An antibody Fv against a PucR helix-turn-helix domain

The starting design is an antibody Fv that sits across a loop and the neighbouring helices of a PucR C-terminal helix-turn-helix domain-containing protein from Eubacteriales. All structures and binding changes described here are computed, and none is confirmed by measurement.

Target sequence: MDKNLLHTGISFIENDLNISKTSSYLFLHRNTLIYRLEKIKEILGLDIKTFKDAFIFYISIKSYFISKP

Starting design: VH: QVQLQESGPGLVKPSETLSLTCAVSGYSISSNDFEGWIRQPPGKGLEWIGSINENGKTAYNPSLKSRVTISVDTSKNQFSLKLSSVTAADTAVYYCAGDGDDEQPFANWGQGTLVTVSS VL: QSVLTQPPSVSAAPGQKVTISCSGSSSVSEYDLFSWYQQLPGTAPKLLIYDNNKRPSGIPDRFSGSKSGTSATLGITGLQTGDEADYYCGTDLGNGTYVFGGGTKLEIK

The two are predicted to dock like this:
């Protein structure tokens, strides 16, 4: 998955699943953020605007980085 | 009626600071996503200088960022540009612009003001 | 070189159609949204297309936009002499900056 898309997903979760807070943090237009979140859903089947899918996404990413040497 | 209007000196000496203000009417800067400055050297293309968001966070064109400051005065509904250490290469028409409805990037533009950098 | 590359000029006859390309460099993500701006001679730019393919209110449907990967295309049908202008693409970059293409001069003849 694209590095920018991964960073967007992590940032969205770390900003409380809040579109406005995340777009301000990333300095992106809100529509760009929404477009990227839809791409995460298309690629992974995860709608990270919902808590369940955000949890799966976040743990999967954090577990991957923790398991690396 | 949304209106943006640039104001400031049309002539600036080399090595001095270019300073412009954009007066905004028809919407509140504090409730809009982005406002920005774009310039256009005579006969050339558009160059984004920088933007400021509703939280006062800024981002600048990397080629200019050491010389650029953008700020907002919410009480006057104005935002401004300072570009330090100017040279003849900074001669351009300077536009202020802001986002429109439905998060339209830079949907609202001022009419532009020519700033000439000359001895 | 340029982050967004546009042809310097295109030309077509009145009533015809034209497309204007905007090719992104490696700095452009395929997950970015493109906008298009029209600049009539002596005037400020005007937003024609946002979010790749949406038109602001008041923009006629003979203006259209599309995106493929990191490249965007502006389409103009039913060309009128009043369409003679410079056209710029623009997009947010992933690093929080904005960028415009170099511009394309449309000549009607």
């Amino acid at each position: 998955m694209d590095k920018n898309l991964l960073h967007t997903g992590i940032s969205f979760i770390e900003n409380d699943l809040n579109i406005s807070k995340t777009s301000s943090y990333l300095f992106l237009h809100r529509n760009t953020l929404i477009y990227r979140l839809e791409k995460i859903k298309e690629i992974l089947g995860l709608d990270i605007k919902t808590f369940k899918d955000a949890f799966i996404f976040y743990i999967s990413i954090k577990s991957y980085f923790i398991s690396k040497p | 009626q949304v209106q943006l209007q640039e104001s400031g000196p049309g002539l600036v000496k080399p090595s001095e600071t270019l300073s412009l203000t954009c007066a905004v009417s028809g919407y509140s800067i504090s409730s809009n996503d982005f406002e920005g400055w774009i310039r256009q050297p005579p006969g050339k293309g558009l160059e984004w200088i920088g933007s400021i968001n509703e939280n006062g966070k800024t981002a600048y064109n990397p080629s200019l960022k050491s010389r650029v400051t953008i700020s907002v005065d919410t009480s006057k509904n104005q935002f401004s540009l300072k570009l330090s250490s100017v040279t003849a290469a900074d001669t351009a028409v300077y536009y202020c612009a802001g986002d429109g409805d439905d998060e339209q990037p830079f949907a609202n533009w001022g009419q532009g003001t020519l700033v000439t950098v000359s001895s | 070189q340029s982050v967004l590359t546009q042809p310097p000029s295109v030309s077509a006859a009145p009533g015809q159609k034209v497309t204007i390309s905007c090719s992104g460099s490696s700095s452009v993500s395929e997950y970015d949204l493109f906008s298009w701006y029209q600049q009539l001679p002596g005037t400020a730019p005007k937003l024609l297309i946002y979010d790749n393919n949406k038109r602001p209110s008041g923009i006629p449907d003979r203006f259209s936009g599309s995106k493929s990967g990191t490249s965007a295309t502006l389409g103009i049908t039913g060309l009128q002499t009043g369409d003679e202008a410079d056209y710029y693409c623009g997009t947010d970059l992933g690093n929080g900056t904005y960028v415009f293409g170099g511009g394309t001069k449309l000549e009607i003849k």

Numbering is sequential along each chain. Binder residues are marked heavy or light, and unmarked residues belong to the target.

Heavy F34 lies against the target loop at F27, L28 and H29, while heavy S51, N53, K57 and A59 surround F27. Heavy D99 and light D92 hydrogen-bond to H29, and heavy E103 forms a salt bridge with R30. Along the following helix, light L33 covers N31, T32 and Y35, light D32 pairs with R36, and light Y31 reaches K39 and I43 as well as D2 and L5.

The first candidate is light D32F + light L93V, and the predicted call is no difference. The phenylalanine gives up the salt bridge to R36 and only grazes Y35 and R36, while the valine trades a marginal contact with L28 for one with R36. New contacts elsewhere, at H29 and D2, may offset the lost charge pair.

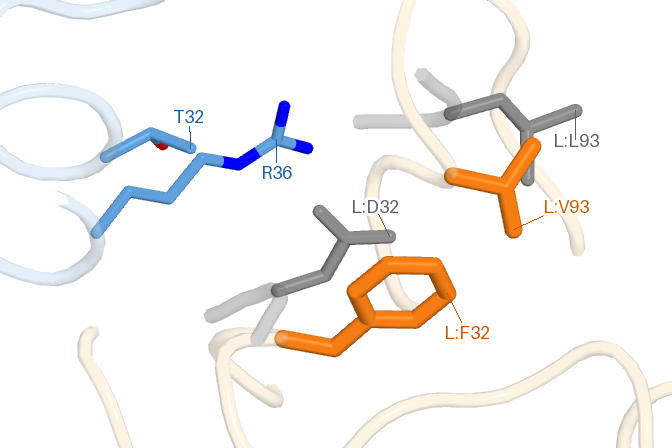
Light D32F + light L93V near target T32 and R36, with old side chains gray, new ones orange and target residues blue. Throughout, dashed lines are the polar contacts of just the one model drawn; only those that persist from model to model count as bonds in the text.

Against the parent sequence, still the starting design, heavy F34V + heavy D102H + light Y31E is predicted to make a poorer binder. No reliable pose emerges, so the new contacts are unknown. Removing two broadly packed aromatic rings is a plausible cause, but no replacement can be singled out.

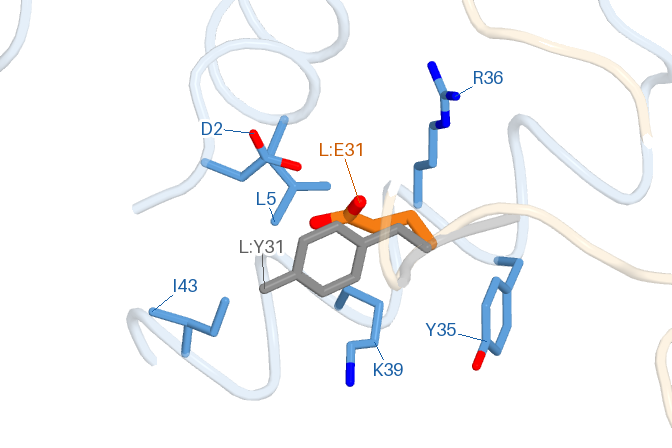
Light Y31E with target D2, L5, K39 and I43.

Once heavy F34H + heavy K57S is introduced, modelled binding is neither tighter nor weaker. Histidine keeps a flat ring against F27 and H29, losing L28 but hydrogen-bonding to H29. Serine still touches F27 but drops the bond to the Y25 backbone, while heavy N53 gains one to the S24 backbone. The exchanges appear to balance.

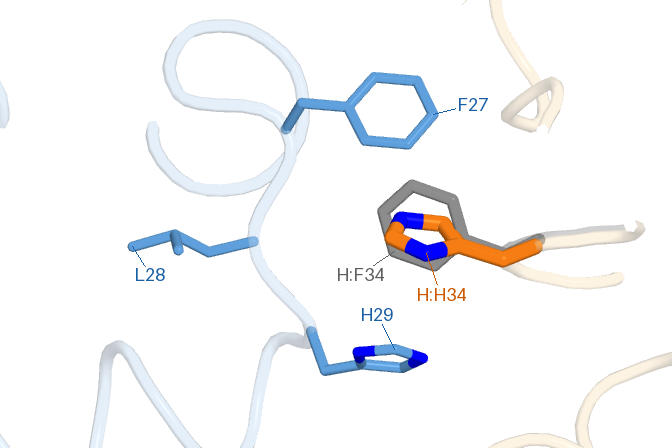
Heavy F34H with target F27, L28 and H29.

For light D92Q + light G94N, computed binding shows a gain over the parent sequence. The longer glutamine keeps a hydrogen bond to H29, adds bonds to the backbone of F27 and H29, and rests against L28. Where glycine scarcely reached N4 and R36, asparagine bonds to both. Amides both donate and accept hydrogen bonds, which probably suits this polar patch. Both replacements are carried forward.

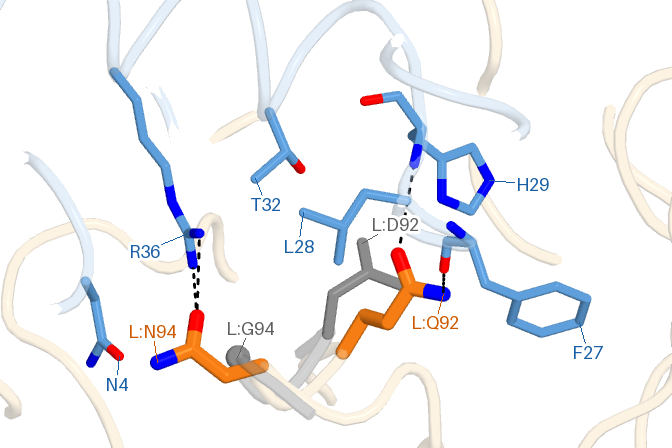
Light D92Q + light G94N with target N4, F27, L28, H29 and R36.

For heavy A59R + light L33Y + light G96T, the predicted call is no difference. Arginine touches F27 as alanine did, tyrosine covers the same helix residues as leucine, and threonine finds no lasting contact. The added bulk seems to buy little, and the parent sequence stands.

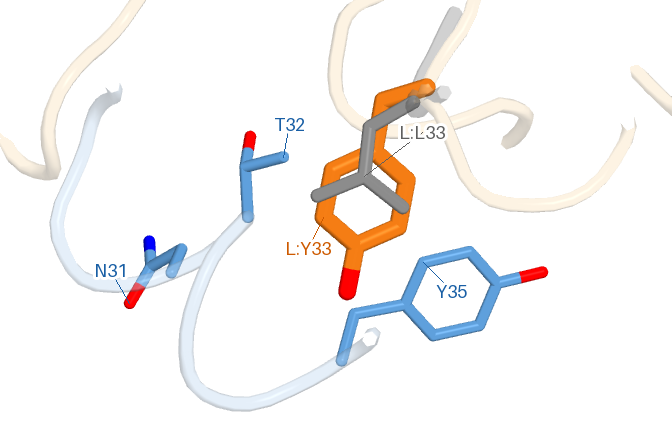
Light L33Y with target N31, T32 and Y35.

Against the parent sequence, heavy K57Y + light D51L + light Q92N is predicted to bind more poorly. Tyrosine preserves the packing on F27, but leucine cannot make aspartate's hydrogen bond to N31. Asparagine, one methylene shorter than glutamine, only brushes F27 and H29. Either loss of polar bonding could account for the decline.

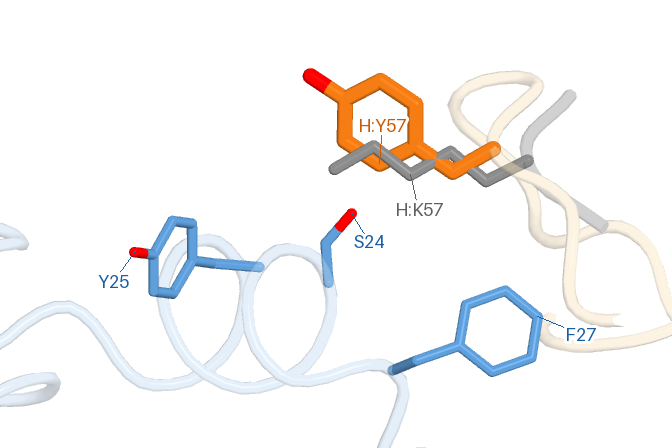
Heavy K57Y with target S24, Y25 and F27.

With heavy D102E + light Y31P introduced, expected binding is unchanged. The bond from heavy 102 to N31 uses the binder's backbone and survives. Proline loses tyrosine's contacts with D2, L5, R36 and K39, but light D32 settles against T32 and Y35 and pairs with K39, perhaps compensating.

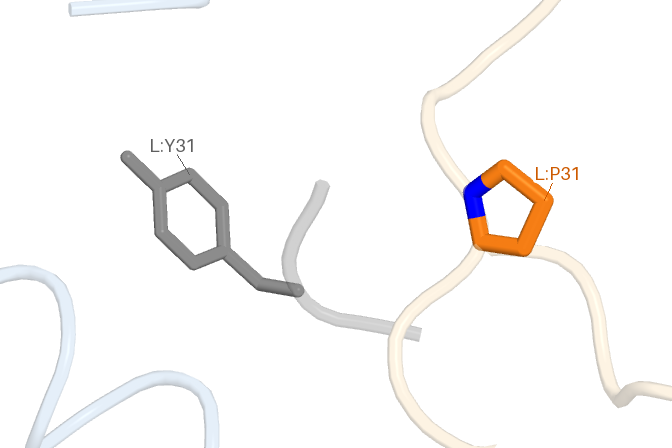
Light Y31P, with the old binder laid onto the new pose and no target residue close enough to draw.

Predicted binding for heavy E103R + light Y31L comes out ahead of the parent sequence. Leucine keeps a smaller footprint, on L5 and R36. Arginine still lies against R30, but exchanges a salt bridge and backbone hydrogen bonds for a close approach of like charges. These contacts do not explain the gain. Both replacements join the parent sequence.

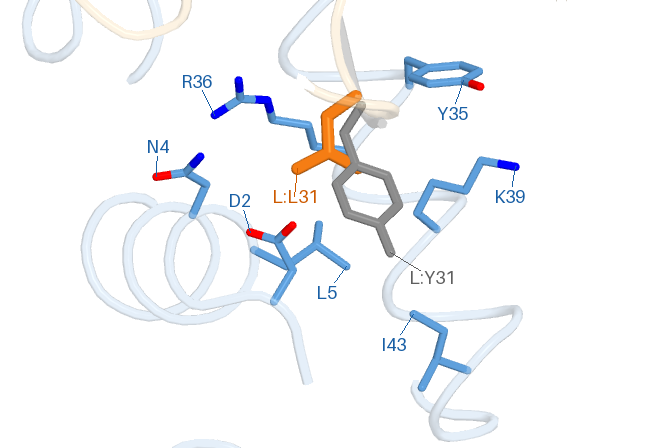
Light Y31L with target D2, L5, R36 and K39.

For heavy F34L + heavy A59F + light N94R, the predicted call is far worse. The complex cannot be placed with confidence. The candidate removes the ring spanning the target loop, adds bulk beside F27, and puts a positive charge where asparagine bonded to N4 and R36. Any of these could contribute.

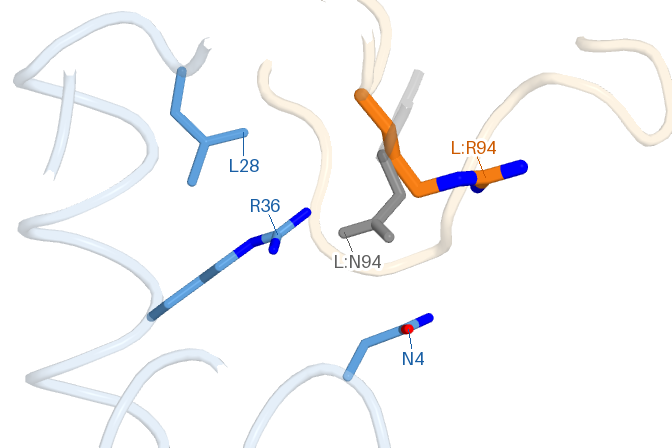
Light N94R with target N4, L28 and R36.

Against the parent sequence, heavy A59K + light Y50T + light N52T is predicted to make a better binder. Lysine touches F27 as alanine did, and the threonines give up faint contacts with N31 and Y35. Heavy D33 gains a bond to the R30 backbone, while heavy D102 releases N31 and light L33 releases N31 and T32. A small shift in seating may be responsible, though the contacts give no clear reason. All three replacements are kept.

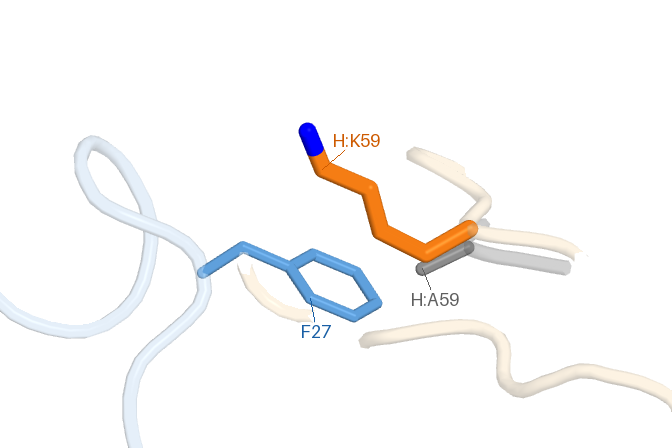
Heavy A59K with target F27.

Once light L31Y + light Q92D restores two starting residues, modelled binding weakens. Tyrosine regains its spread over D2, L5, K39 and I43. Aspartate bonds to H29 and T32 but lacks glutamine's hold on the loop backbone and L28. As with asparagine earlier, a shorter side chain at light 92 may be the cost, although neither candidate isolates it.

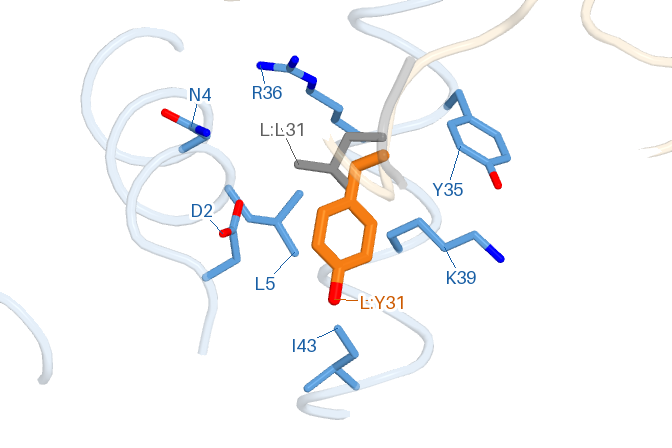
Light L31Y with target D2, L5, R36, K39 and I43.

For heavy F34Y + heavy K59Y, computed binding shows a large loss relative to the parent sequence. Both positions keep their packing partners, and the hydroxyl at heavy 34 adds bonds to the S23 and L28 backbone. However, heavy N53 and heavy E54 both lose their bonds to S24. Crowding around F27 is possible, but the contacts alone do not explain so large a fall.

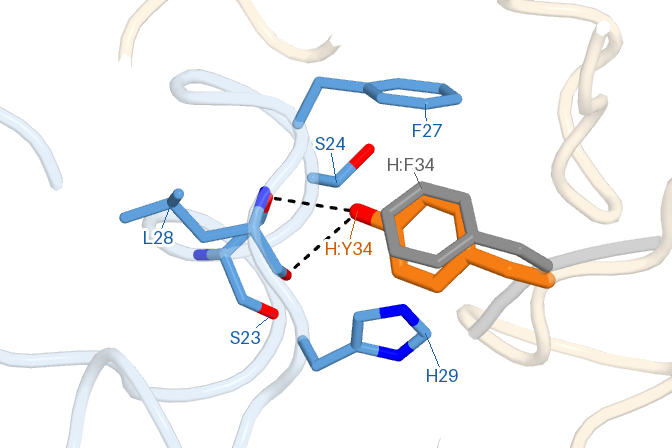
Heavy F34Y with target S23, S24, F27, L28 and H29.

For heavy R103I + light L33F, the predicted call is worse. Isoleucine contacts H29 in place of R30, and phenylalanine extends the packing from Y35 to N31 and T32. Meanwhile light Q92 loses a hydrogen bond to H29, and heavy N53 loses its bond to S24. The extra nonpolar contact apparently fails to repay them.

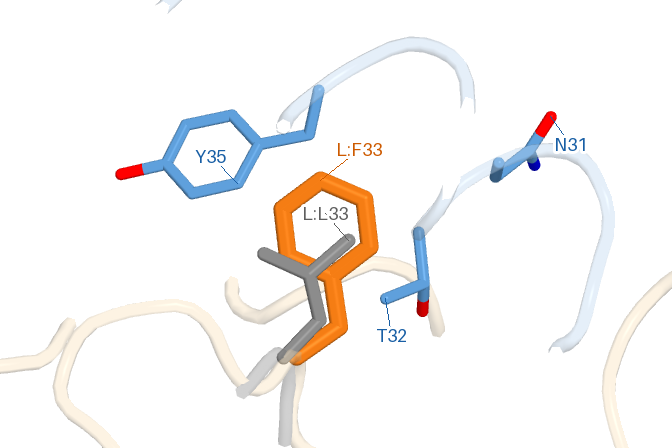
Light L33F with target N31, T32 and Y35.

Against the parent sequence, heavy E54H + light N94Y is predicted to leave a poorer binder. Histidine maintains the bond to S24, whereas tyrosine merely skims N4 and R36, where asparagine bonded to both. That loss is a likely cause, though heavy D33 also loses its bond to the R30 backbone.

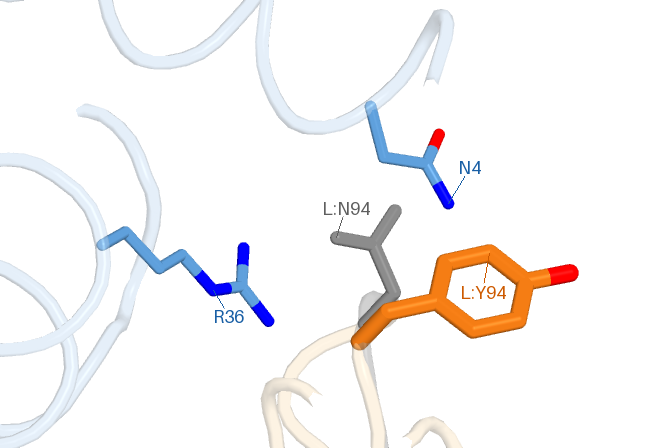
Light N94Y with target N4 and R36.

Once heavy N32Q + light L31V is introduced, binding is expected to weaken. Heavy 32 has no lasting target contact in either form. The shorter, branched valine loses leucine's contacts with N4, L5 and R36, and light E30 comes close to the like-charged D2. Since proline at light 31 shed its contacts without penalty in an earlier parent sequence, lost packing may be only part of the reason.

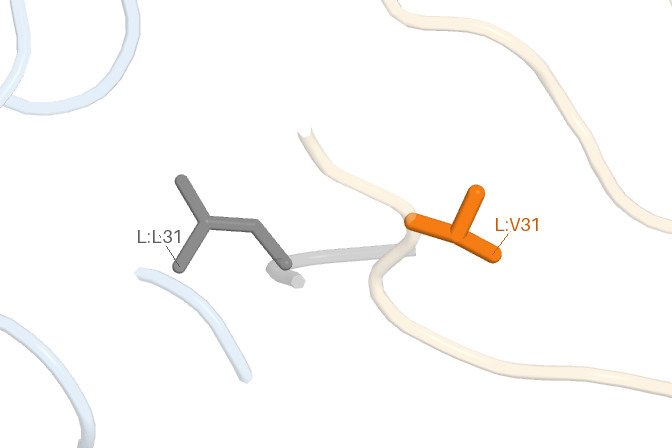
Light L31V, with the old binder laid onto the new pose and no target residue close enough to draw.

The best design overall carries heavy A59K + heavy E103R + light Y31L + light Y50T + light N52T + light D92Q + light G94N. It is predicted to bind far better than the starting design, and its interface is modelled with confidence.

Final design: VH: QVQLQESGPGLVKPSETLSLTCAVSGYSISSNDFEGWIRQPPGKGLEWIGSINENGKTKYNPSLKSRVTISVDTSKNQFSLKLSSVTAADTAVYYCAGDGDDRQPFANWGQGTLVTVSS VL: QSVLTQPPSVSAAPGQKVTISCSGSSSVSELDLFSWYQQLPGTAPKLLITDTNKRPSGIPDRFSGSKSGTSATLGITGLQTGDEADYYCGTQLNNGTYVFGGGTKLEIK

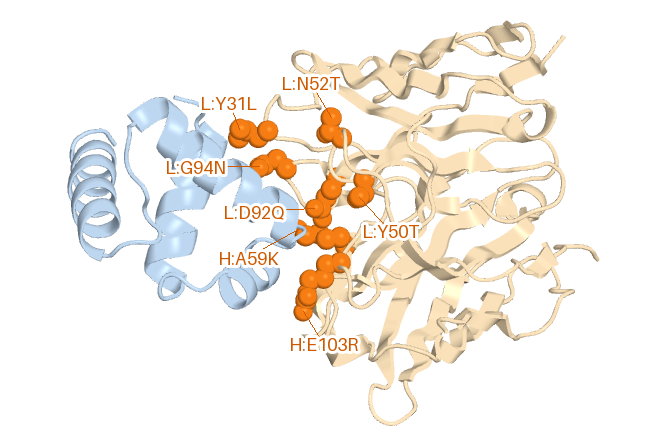
The whole final complex, with the target pale blue, the binder pale orange and side chains that differ from the start as orange spheres.

The predictions favor a binder that holds the target loop from F27 to H29 by both packing and hydrogen bonds. Heavy 34 suits phenylalanine, with histidine tolerated, and light 92 suits glutamine, an amide long enough to reach the loop backbone. Heavy D99 bonds to H29, heavy N53 and heavy E54 bond to S24, and lysines at heavy 57 and 59 lie against F27. Beside the loop, the favored arrangement has a small amide at light 94 bridging N4 and R36, leucine at light 31 against L5 and R36, and aspartate at light 51 bonded to N31. An acid at heavy 103 appears unnecessary, and in the final model heavy D33 pairs with R30.

The predictions disfavor candidates that shorten light 92, put a large side chain at light 94, or place valine, leucine or tyrosine at heavy 34. Both of the largest losses also include an aromatic ring at heavy 59, and larger rings at light 33 bring no predicted gain. Because every replacement is made alongside others, these preferences are inferences from combinations.